Side-chain changes in a nanobody against an AraC/XylS-type protein

The target is a protein from Weeksellaceae that contains an AraC/XylS-type helix-turn-helix domain.

Target sequence: MSSDIFSLQKSETHQKNIRCIRRKLKTNPPIAPVQTLEILPPANPIPDKKIYDEILQKLETFEAELGFTEKGITLKKLSEKLDTNSKYLSQVINEKKNISFSKYIAELRINYITQLMYNDKKILNLTVESLAEKCGIPSRQNFSDLFLEINGIRPTDFIKNEKKNKNITNV

Starting nanobody, numbered sequentially along the chain: QVQLQESGGGLVQPGGSLRLSCAASGTDLSVGSQGWYRQAPGKERELVASILYDGRLHYAESVEGRFTISRDNVKNTLYLQMNSLKPEDTAMYYCRDNTKKSWGQGTQVTVSS

The predicted pose of the binder on its target:
Amino acid sequence: MSSDIFSLQKSETHQKNIRCIRRKLKTNPPIAPVQTLEILPPANPIPDKKIYDEILQKLETFEAELGFTEKGITLKKLSEKLDTNSKYLSQVINEKKNISFSKYIAELRINYITQLMYNDKKILNLTVESLAEKCGIPSRQNFSDLFLEINGIRPTDFIKNEKKNKNITNV
Amino acid sequence: QVQLQESGGGLVQPGGSLRLSCAASGTDLSVGSQGWYRQAPGKERELVASILYDGRLHYAESVEGRFTISRDNVKNTLYLQMNSLKPEDTAMYYCRDNTKKSWGQGTQVTVSS
Repeated sequence: MSSDIFSLQKSETHQKNIRCIRRKLKTNPPIAPVQTLEILPPANPIPDKKIYDEILQKLETFEAELGFTEKGITLKKLSEKLDTNSKYLSQVINEKKNISFSKYIAELRINYITQLMYNDKKILNLTVESLAEKCGIPSRQNFSDLFLEINGIRPTDFIKNEKKNKNITNV
Repeated sequence: QVQLQESGGGLVQPGGSLRLSCAASGTDLSVGSQGWYRQAPGKERELVASILYDGRLHYAESVEGRFTISRDNVKNTLYLQMNSLKPEDTAMYYCRDNTKKSWGQGTQVTVSS
């Protein structure tokens, strides 16, 4: 009977992080202002409303097609693909999401792979390197660091906890 | 091997309704992202509606409020309900599994008086 209190505290922290991830996955964050009590930052000067809406539509198509899973995405390359300029694209992303372009792409990639790992048992059998490649992050180490930063738990620990929970629910 | 089979297209008068179906095999739609696309004669194929892996929905501005995308995870089938159809909605409609990057063969929708 070795109930190490230190081990129990680590397990409780991991389960808290898993519950936070599940809550994030269920809240459908594209309507983020609905649940926000914080006042949005003052709007930066934005493009004309027609141009803003066109860029936003193209970003929504980019997200829907999982375009963020392609390697080598830069602000310049994406703006050229969307037939706009980098300044407008960056402004729309900053205004809509209040984050930088690189963080926007990182969050899309990590949220995508996290949802797959939560919903699909087969994804949990992939290596961490394969998970990184599947969401468009070429470096296993970068992937692990971003996953930890965004989700509060390392990919390996997330996988262990999800396999344990699913094995219990499969009984 | 992914297979997507569209159905439900046809000829309809302006203001009418159609429901498109896309039955999928070889892929699990519930864990992925899918969309309906259309291609009118002489135009490039465009995204009409999508449902993302996290359940978020996206619609082209030209169809918002008139079209509804949905997914039946038990039947592994994607739907597009099209209401208040206009002549400019005339196109070949395609189902795509954006996770597997696989296309259906398309179903024709013609809106004509």

The site is mostly helical. One stretch of the target, from Q57 to E70, is rich in glutamate and includes A64 and the loop residue L66. Another supplies Y112, Q115, N119 and D120, with K134 further along the chain. Structures and outcomes here all come from computation, with no assay behind them. Each mutant is made from the incumbent, the best design so far, and judged against it.

Note on S50T with R56F, both in CDR2: predicted binding falls sharply. In the starting binder, S50 grazes the target's A64, while R56 lies against the target's P30 and forms a salt bridge with its E63. The mutant cannot be placed reliably. Phenylalanine removes the charge and threonine adds a branch near the target surface, so either could be responsible.

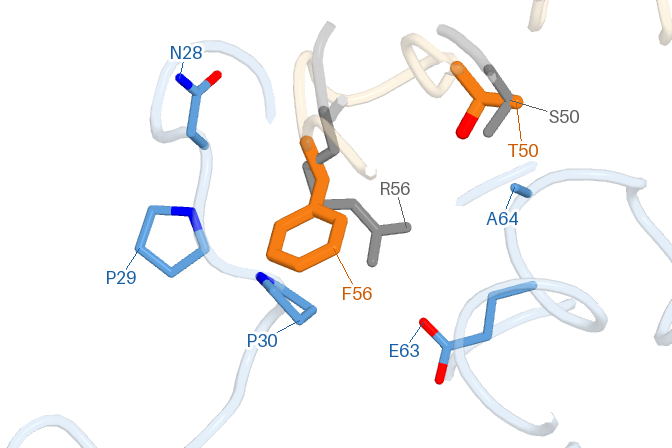
R56F and S50T near the target's P30, E63 and A64, with old side chains in gray, new ones in orange and target residues in blue. These views use one predicted model apiece and draw its polar contacts as dashes; the text follows the consensus of the predictions, so the two can differ.

The S33T mutant, in CDR1, is predicted to be an impaired binder. The binder's S33 hydrogen-bonds to the backbone of the target's A64 and rests on its L66. Threonine keeps the L66 contact but loses the bond, perhaps because its extra methyl turns the hydroxyl away.

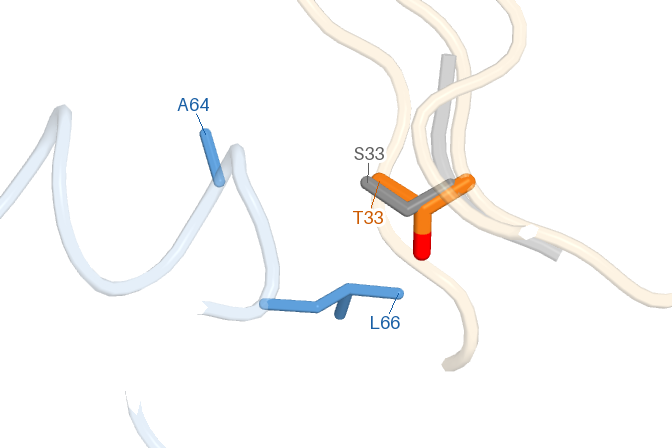
S33T beside the target's A64 and L66.

R56K with R96Y is a large predicted impairment, and no trustworthy complex emerges. Lysine keeps the positive charge that the binder's R56 offers the target's E63, though with less reach. Tyrosine removes a positive charge from CDR3, where R96 brushes the target's E65. Both could weaken the match to this acidic stretch, but their effects cannot be separated.

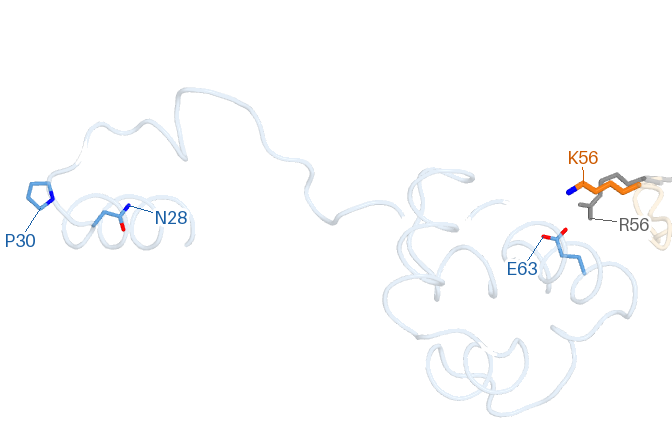
R56K near the target's N28, P30 and E63.

With L52D, modelled binding drops steeply. The binder's L52, in CDR2, sits against the target's A64, and the aspartate version finds no dependable placement. A likely reason is that it brings a negative charge to a nonpolar spot close to the target's E63.

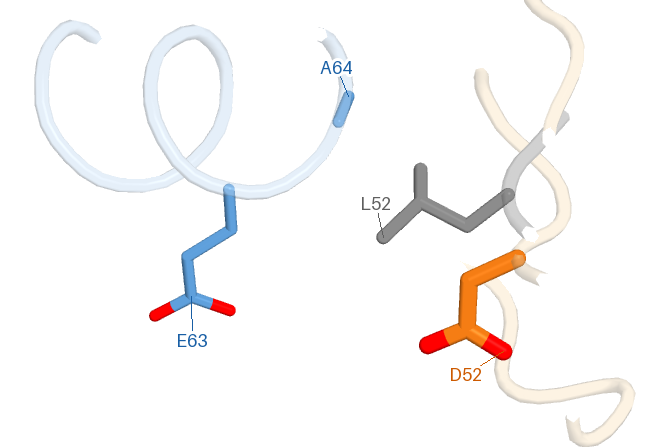
L52D beside the target's E63 and A64.

For S33P with Y53N, the predicted verdict is a badly impaired binder, whose position on the target is uncertain. Proline has no hydroxyl to bond with the backbone of the target's A64, and it constrains CDR1. Asparagine replaces the binder's Y53, a CDR2 ring that lies across the target's L66, Y112 and Q115, and is probably too small to span them. Either loss could account for the result.

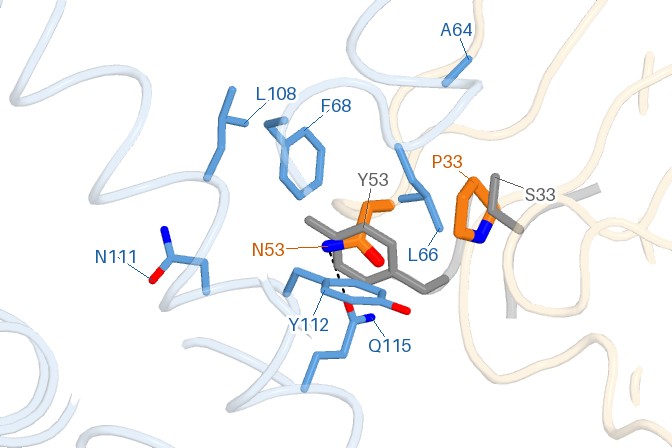
Y53N and S33P with the target's A64, L66, Y112 and Q115.

T99D with K100Y, in CDR3, is a large predicted improvement. The binder's T99 only skims the target's L66 and Y112, whereas D99 hydrogen-bonds to Y112 and, through its backbone, to the target's K134. The binder's K100 has no lasting contact, and Y100 touches K134 lightly. The new bonds suggest a role for aspartate, and removing a positive charge near K134 may also help, but neither change is tested alone.

The rest of the interface shifts too. The binder's L47, H58 and N98 gain contact with the target's E65, A64 and L66, respectively. The binder's S33 loses its bond to the A64 backbone, its Y37 loses a bond to E65, and its R56 loses the salt bridge with E63, so none of these appears indispensable. This mutant becomes the incumbent.

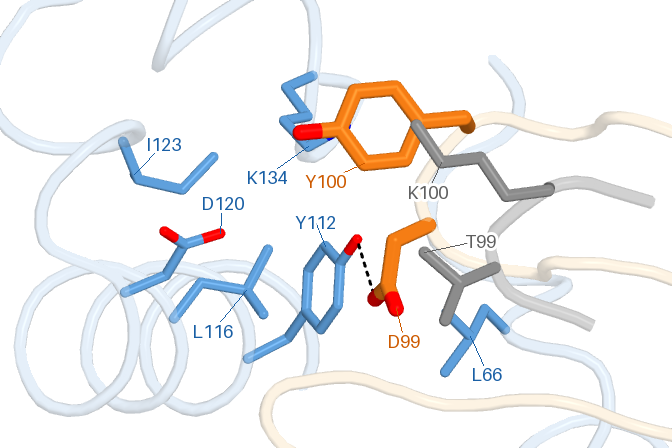
T99D and K100Y near the target's L66, Y112 and K134.

Under S50Q, predicted binding goes far down, and the model cannot settle on a complex. The binder's small S50 just reaches the target's A64, and glutamine probably needs more room than the gap allows. Crowding would also fit the earlier mutant containing S50T.

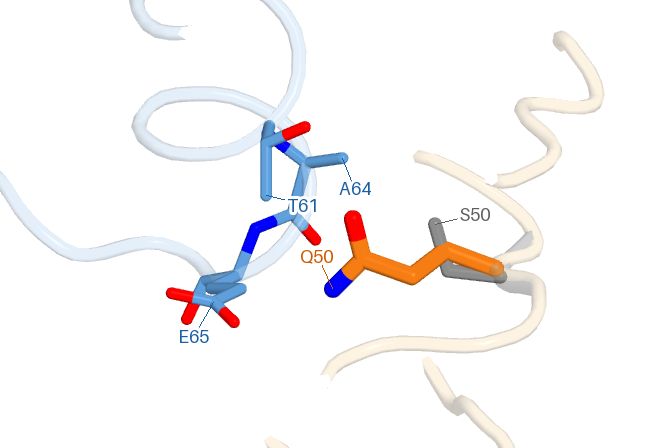
S50Q, laid onto the earlier design's pose, near the target's T61, A64 and E65.

The mutant carrying Y53R and H58R is a much poorer binder in the prediction, with no reliable docking. It gives up the binder's tyrosine against the target's L66, Y112 and Q115, and its histidine against the target's E60 and A64. Arginine might seem a good partner for E60, but two long, flexible side chains may replace two compact rings poorly.

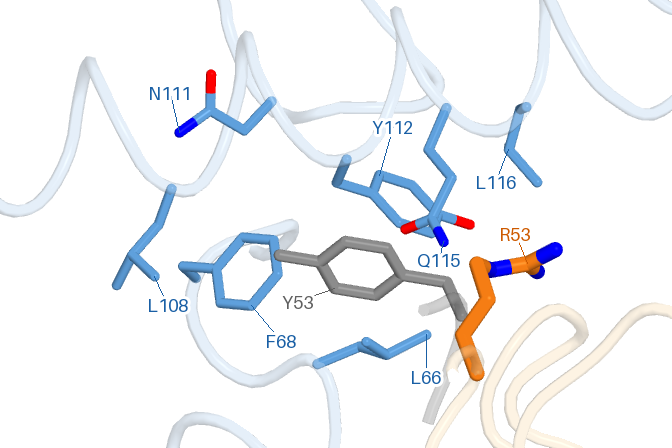
Y53R among the target's L66, Y112 and Q115.

Y53S with R96G is expected to impair binding severely, and again the placement is unresolved. Serine cannot cover the target surface that the binder's Y53 does. Glycine removes the side chain of the binder's R96, which in the incumbent hydrogen-bonds to the backbone of the target's E65, and may loosen CDR3. Every replacement of Y53 so far fares badly, though always alongside a second change.

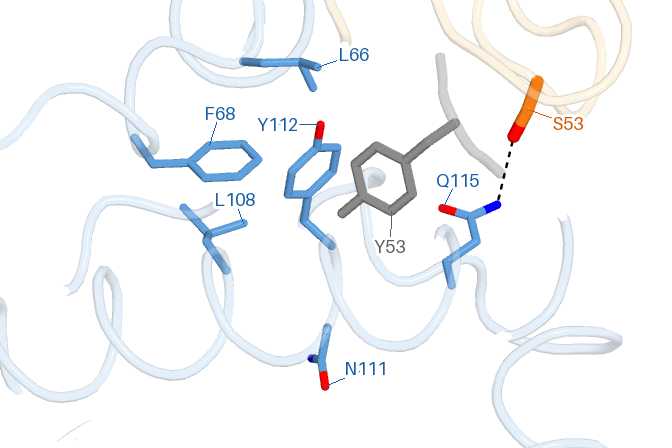
Y53S facing the target's L66, Y112 and Q115.

With L52S, predicted binding stays about where it is. Serine makes only glancing contact with the target's A64, where leucine fits against it. Meanwhile the binder's Y37 bonds to the target's E65, and its N98 bonds to the A64 backbone and touches E65, which may compensate. Since serine is tolerated, the trouble with L52D is more plausibly its charge than the loss of leucine. The incumbent keeps L52.

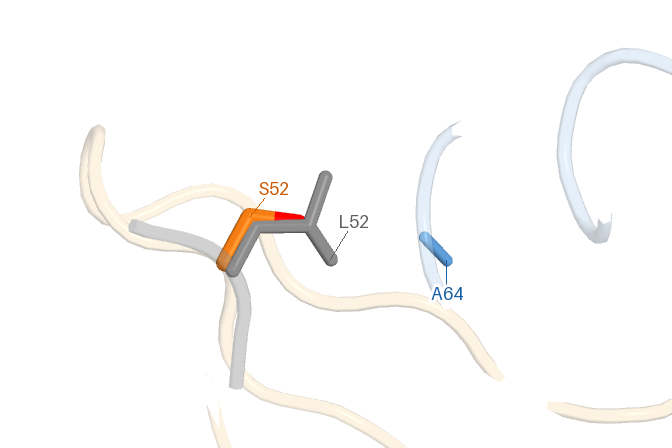
L52S beside the target's A64.

R56N with D99S yields a markedly weaker predicted binder. The binder's R56 by now only brushes the target's N28, and asparagine makes no steady contact. S99 loses both of aspartate's bonds, to the target's Y112 and K134, and merely grazes its L66. The binder's Y37, H58 and N98 gain hydrogen bonds, but the contacts that L47, H58 and N98 acquired with T99D and K100Y disappear. The contacts point to D99S as the costlier change, without isolating it.

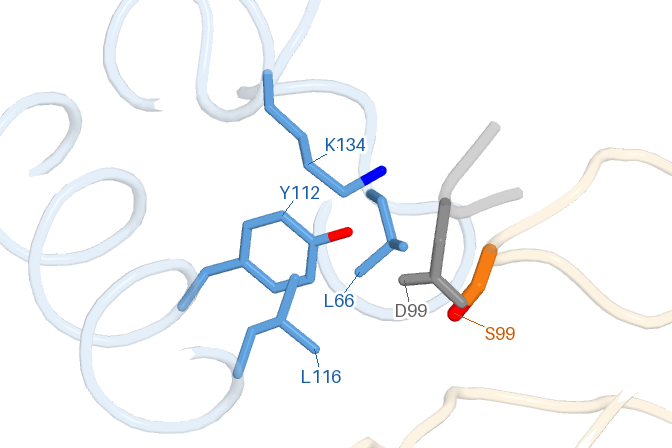
D99S near the target's L66, Y112 and K134.

N98Q, in CDR3, is a predicted improvement. In the incumbent, the binder's N98 simply leans on the target's L66. Glutamine keeps that contact, adds one with the target's E65 and hydrogen-bonds to the backbone of its A64. The extra methylene probably lets the amide reach this backbone while D99 stays engaged. Two framework residues also gain hydrogen bonds, the binder's Y37 to E65 and the binder's E61 to the target's Q57. N98Q joins T99D and K100Y in the incumbent.

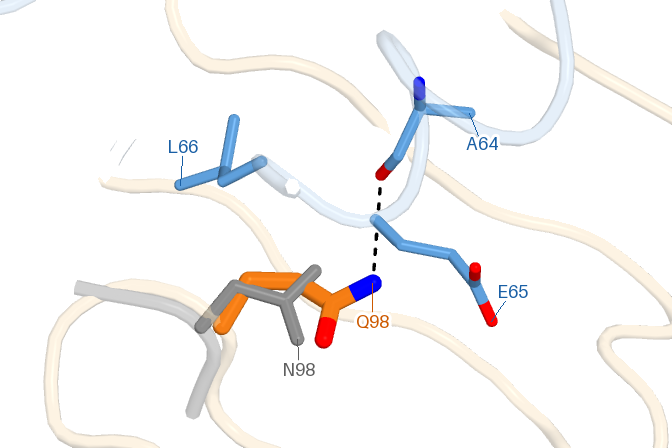
N98Q against the target's A64, E65 and L66.

For K101Y, also in CDR3, computed binding falls a long way. The binder's K101 forms a salt bridge with the target's E70. Tyrosine trades it for a hydrogen bond to the target's T69, and the binder's H58 gains contact with the target's T61. The charge pair appears to be worth much more than these replacements.

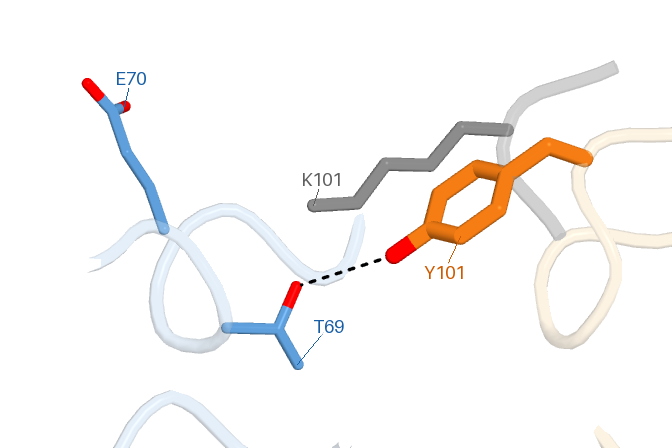
K101Y beside the target's T69 and E70.

The V31S and H58N mutant is modelled as a poorer binder. In CDR1, the binder's V31 touches the target's N119 and D120, while serine keeps only N119. N58 exchanges histidine's fit against the target's E60 and A64 for a bond to the E60 backbone. The binder's R56 regains its salt bridge with the target's E63, but its L47 leaves the target's E65 and its E61 no longer bonds to Q57. Reduced surface contact at either changed position may explain the decline.

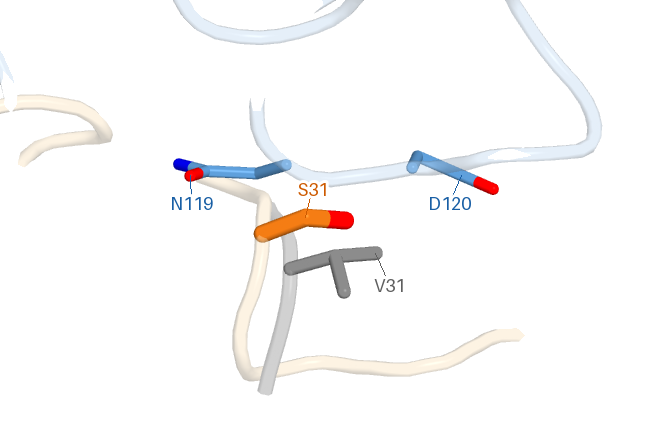
V31S beside the target's N119 and D120.

R56P with Y100F is a predicted impairment. Neither arginine nor proline at binder position 56 holds a contact here, and both rings at position 100 touch the target's K134 only lightly. The bond from the binder's E61 to the target's Q57 is lost, but the contacts at the changed positions do not explain the result.

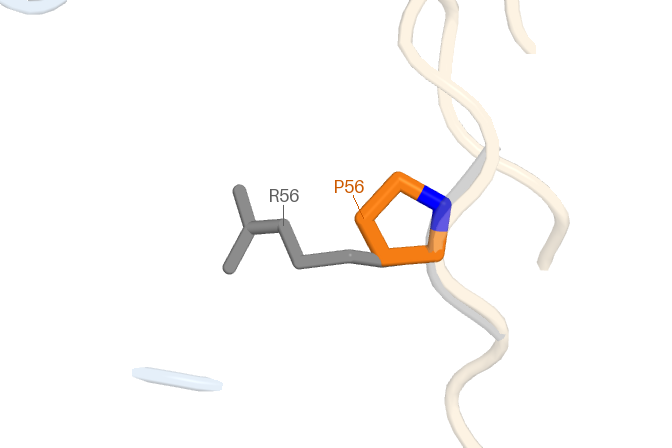
R56P, with the old binder laid onto the new pose and no target residue close enough to be drawn.

The best design overall carries N98Q, T99D and K100Y. Its predicted binding is far better than that of the starting nanobody, and its interface is modelled with confidence.

Final sequence: QVQLQESGGGLVQPGGSLRLSCAASGTDLSVGSQGWYRQAPGKERELVASILYDGRLHYAESVEGRFTISRDNVKNTLYLQMNSLKPEDTAMYYCRDQDYKSWGQGTQVTVSS

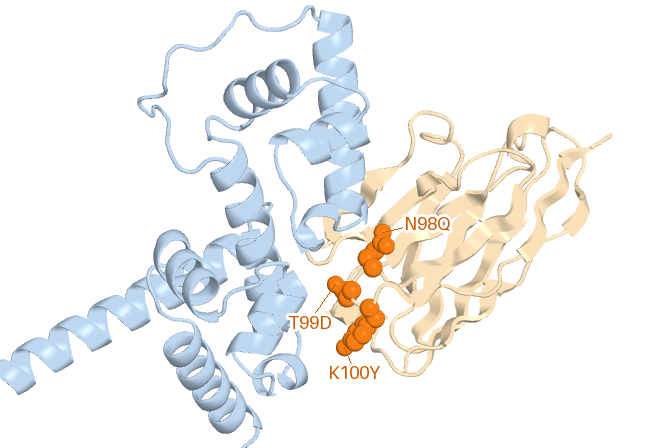
The final complex, with the target in pale blue, the binder in pale orange and the side chains that differ from the start as orange spheres.

The predictions favor a binder whose CDR3 supplies well-placed polar groups: glutamine at 98 for the target's A64 backbone, aspartate at 99 for its Y112 and K134, and a positive charge at 101 for its E70. Single changes support positions 98 and 101 directly, while aspartate at 99 and tyrosine at 100 succeed as a pair. Around this core, the models favor an aromatic ring at binder position 53 across the target's L66, Y112 and Q115, histidine at 58 against its E60 and A64, and valine at 31 against its N119 and D120, although this evidence comes from double mutants. The binder's framework residues Y37, L47 and E61 also contribute contacts, but are untested.

Near the target's A64, the predictions favor keeping serine at binder positions 33 and 50, and a neutral leucine or serine at 52. They argue against bulk at 50, negative charge at 52 and giving up the salt bridge at 101. Arginines 56 and 96 are safest left in place, since every mutant that alters either is predicted to bind less well, though neither is changed alone.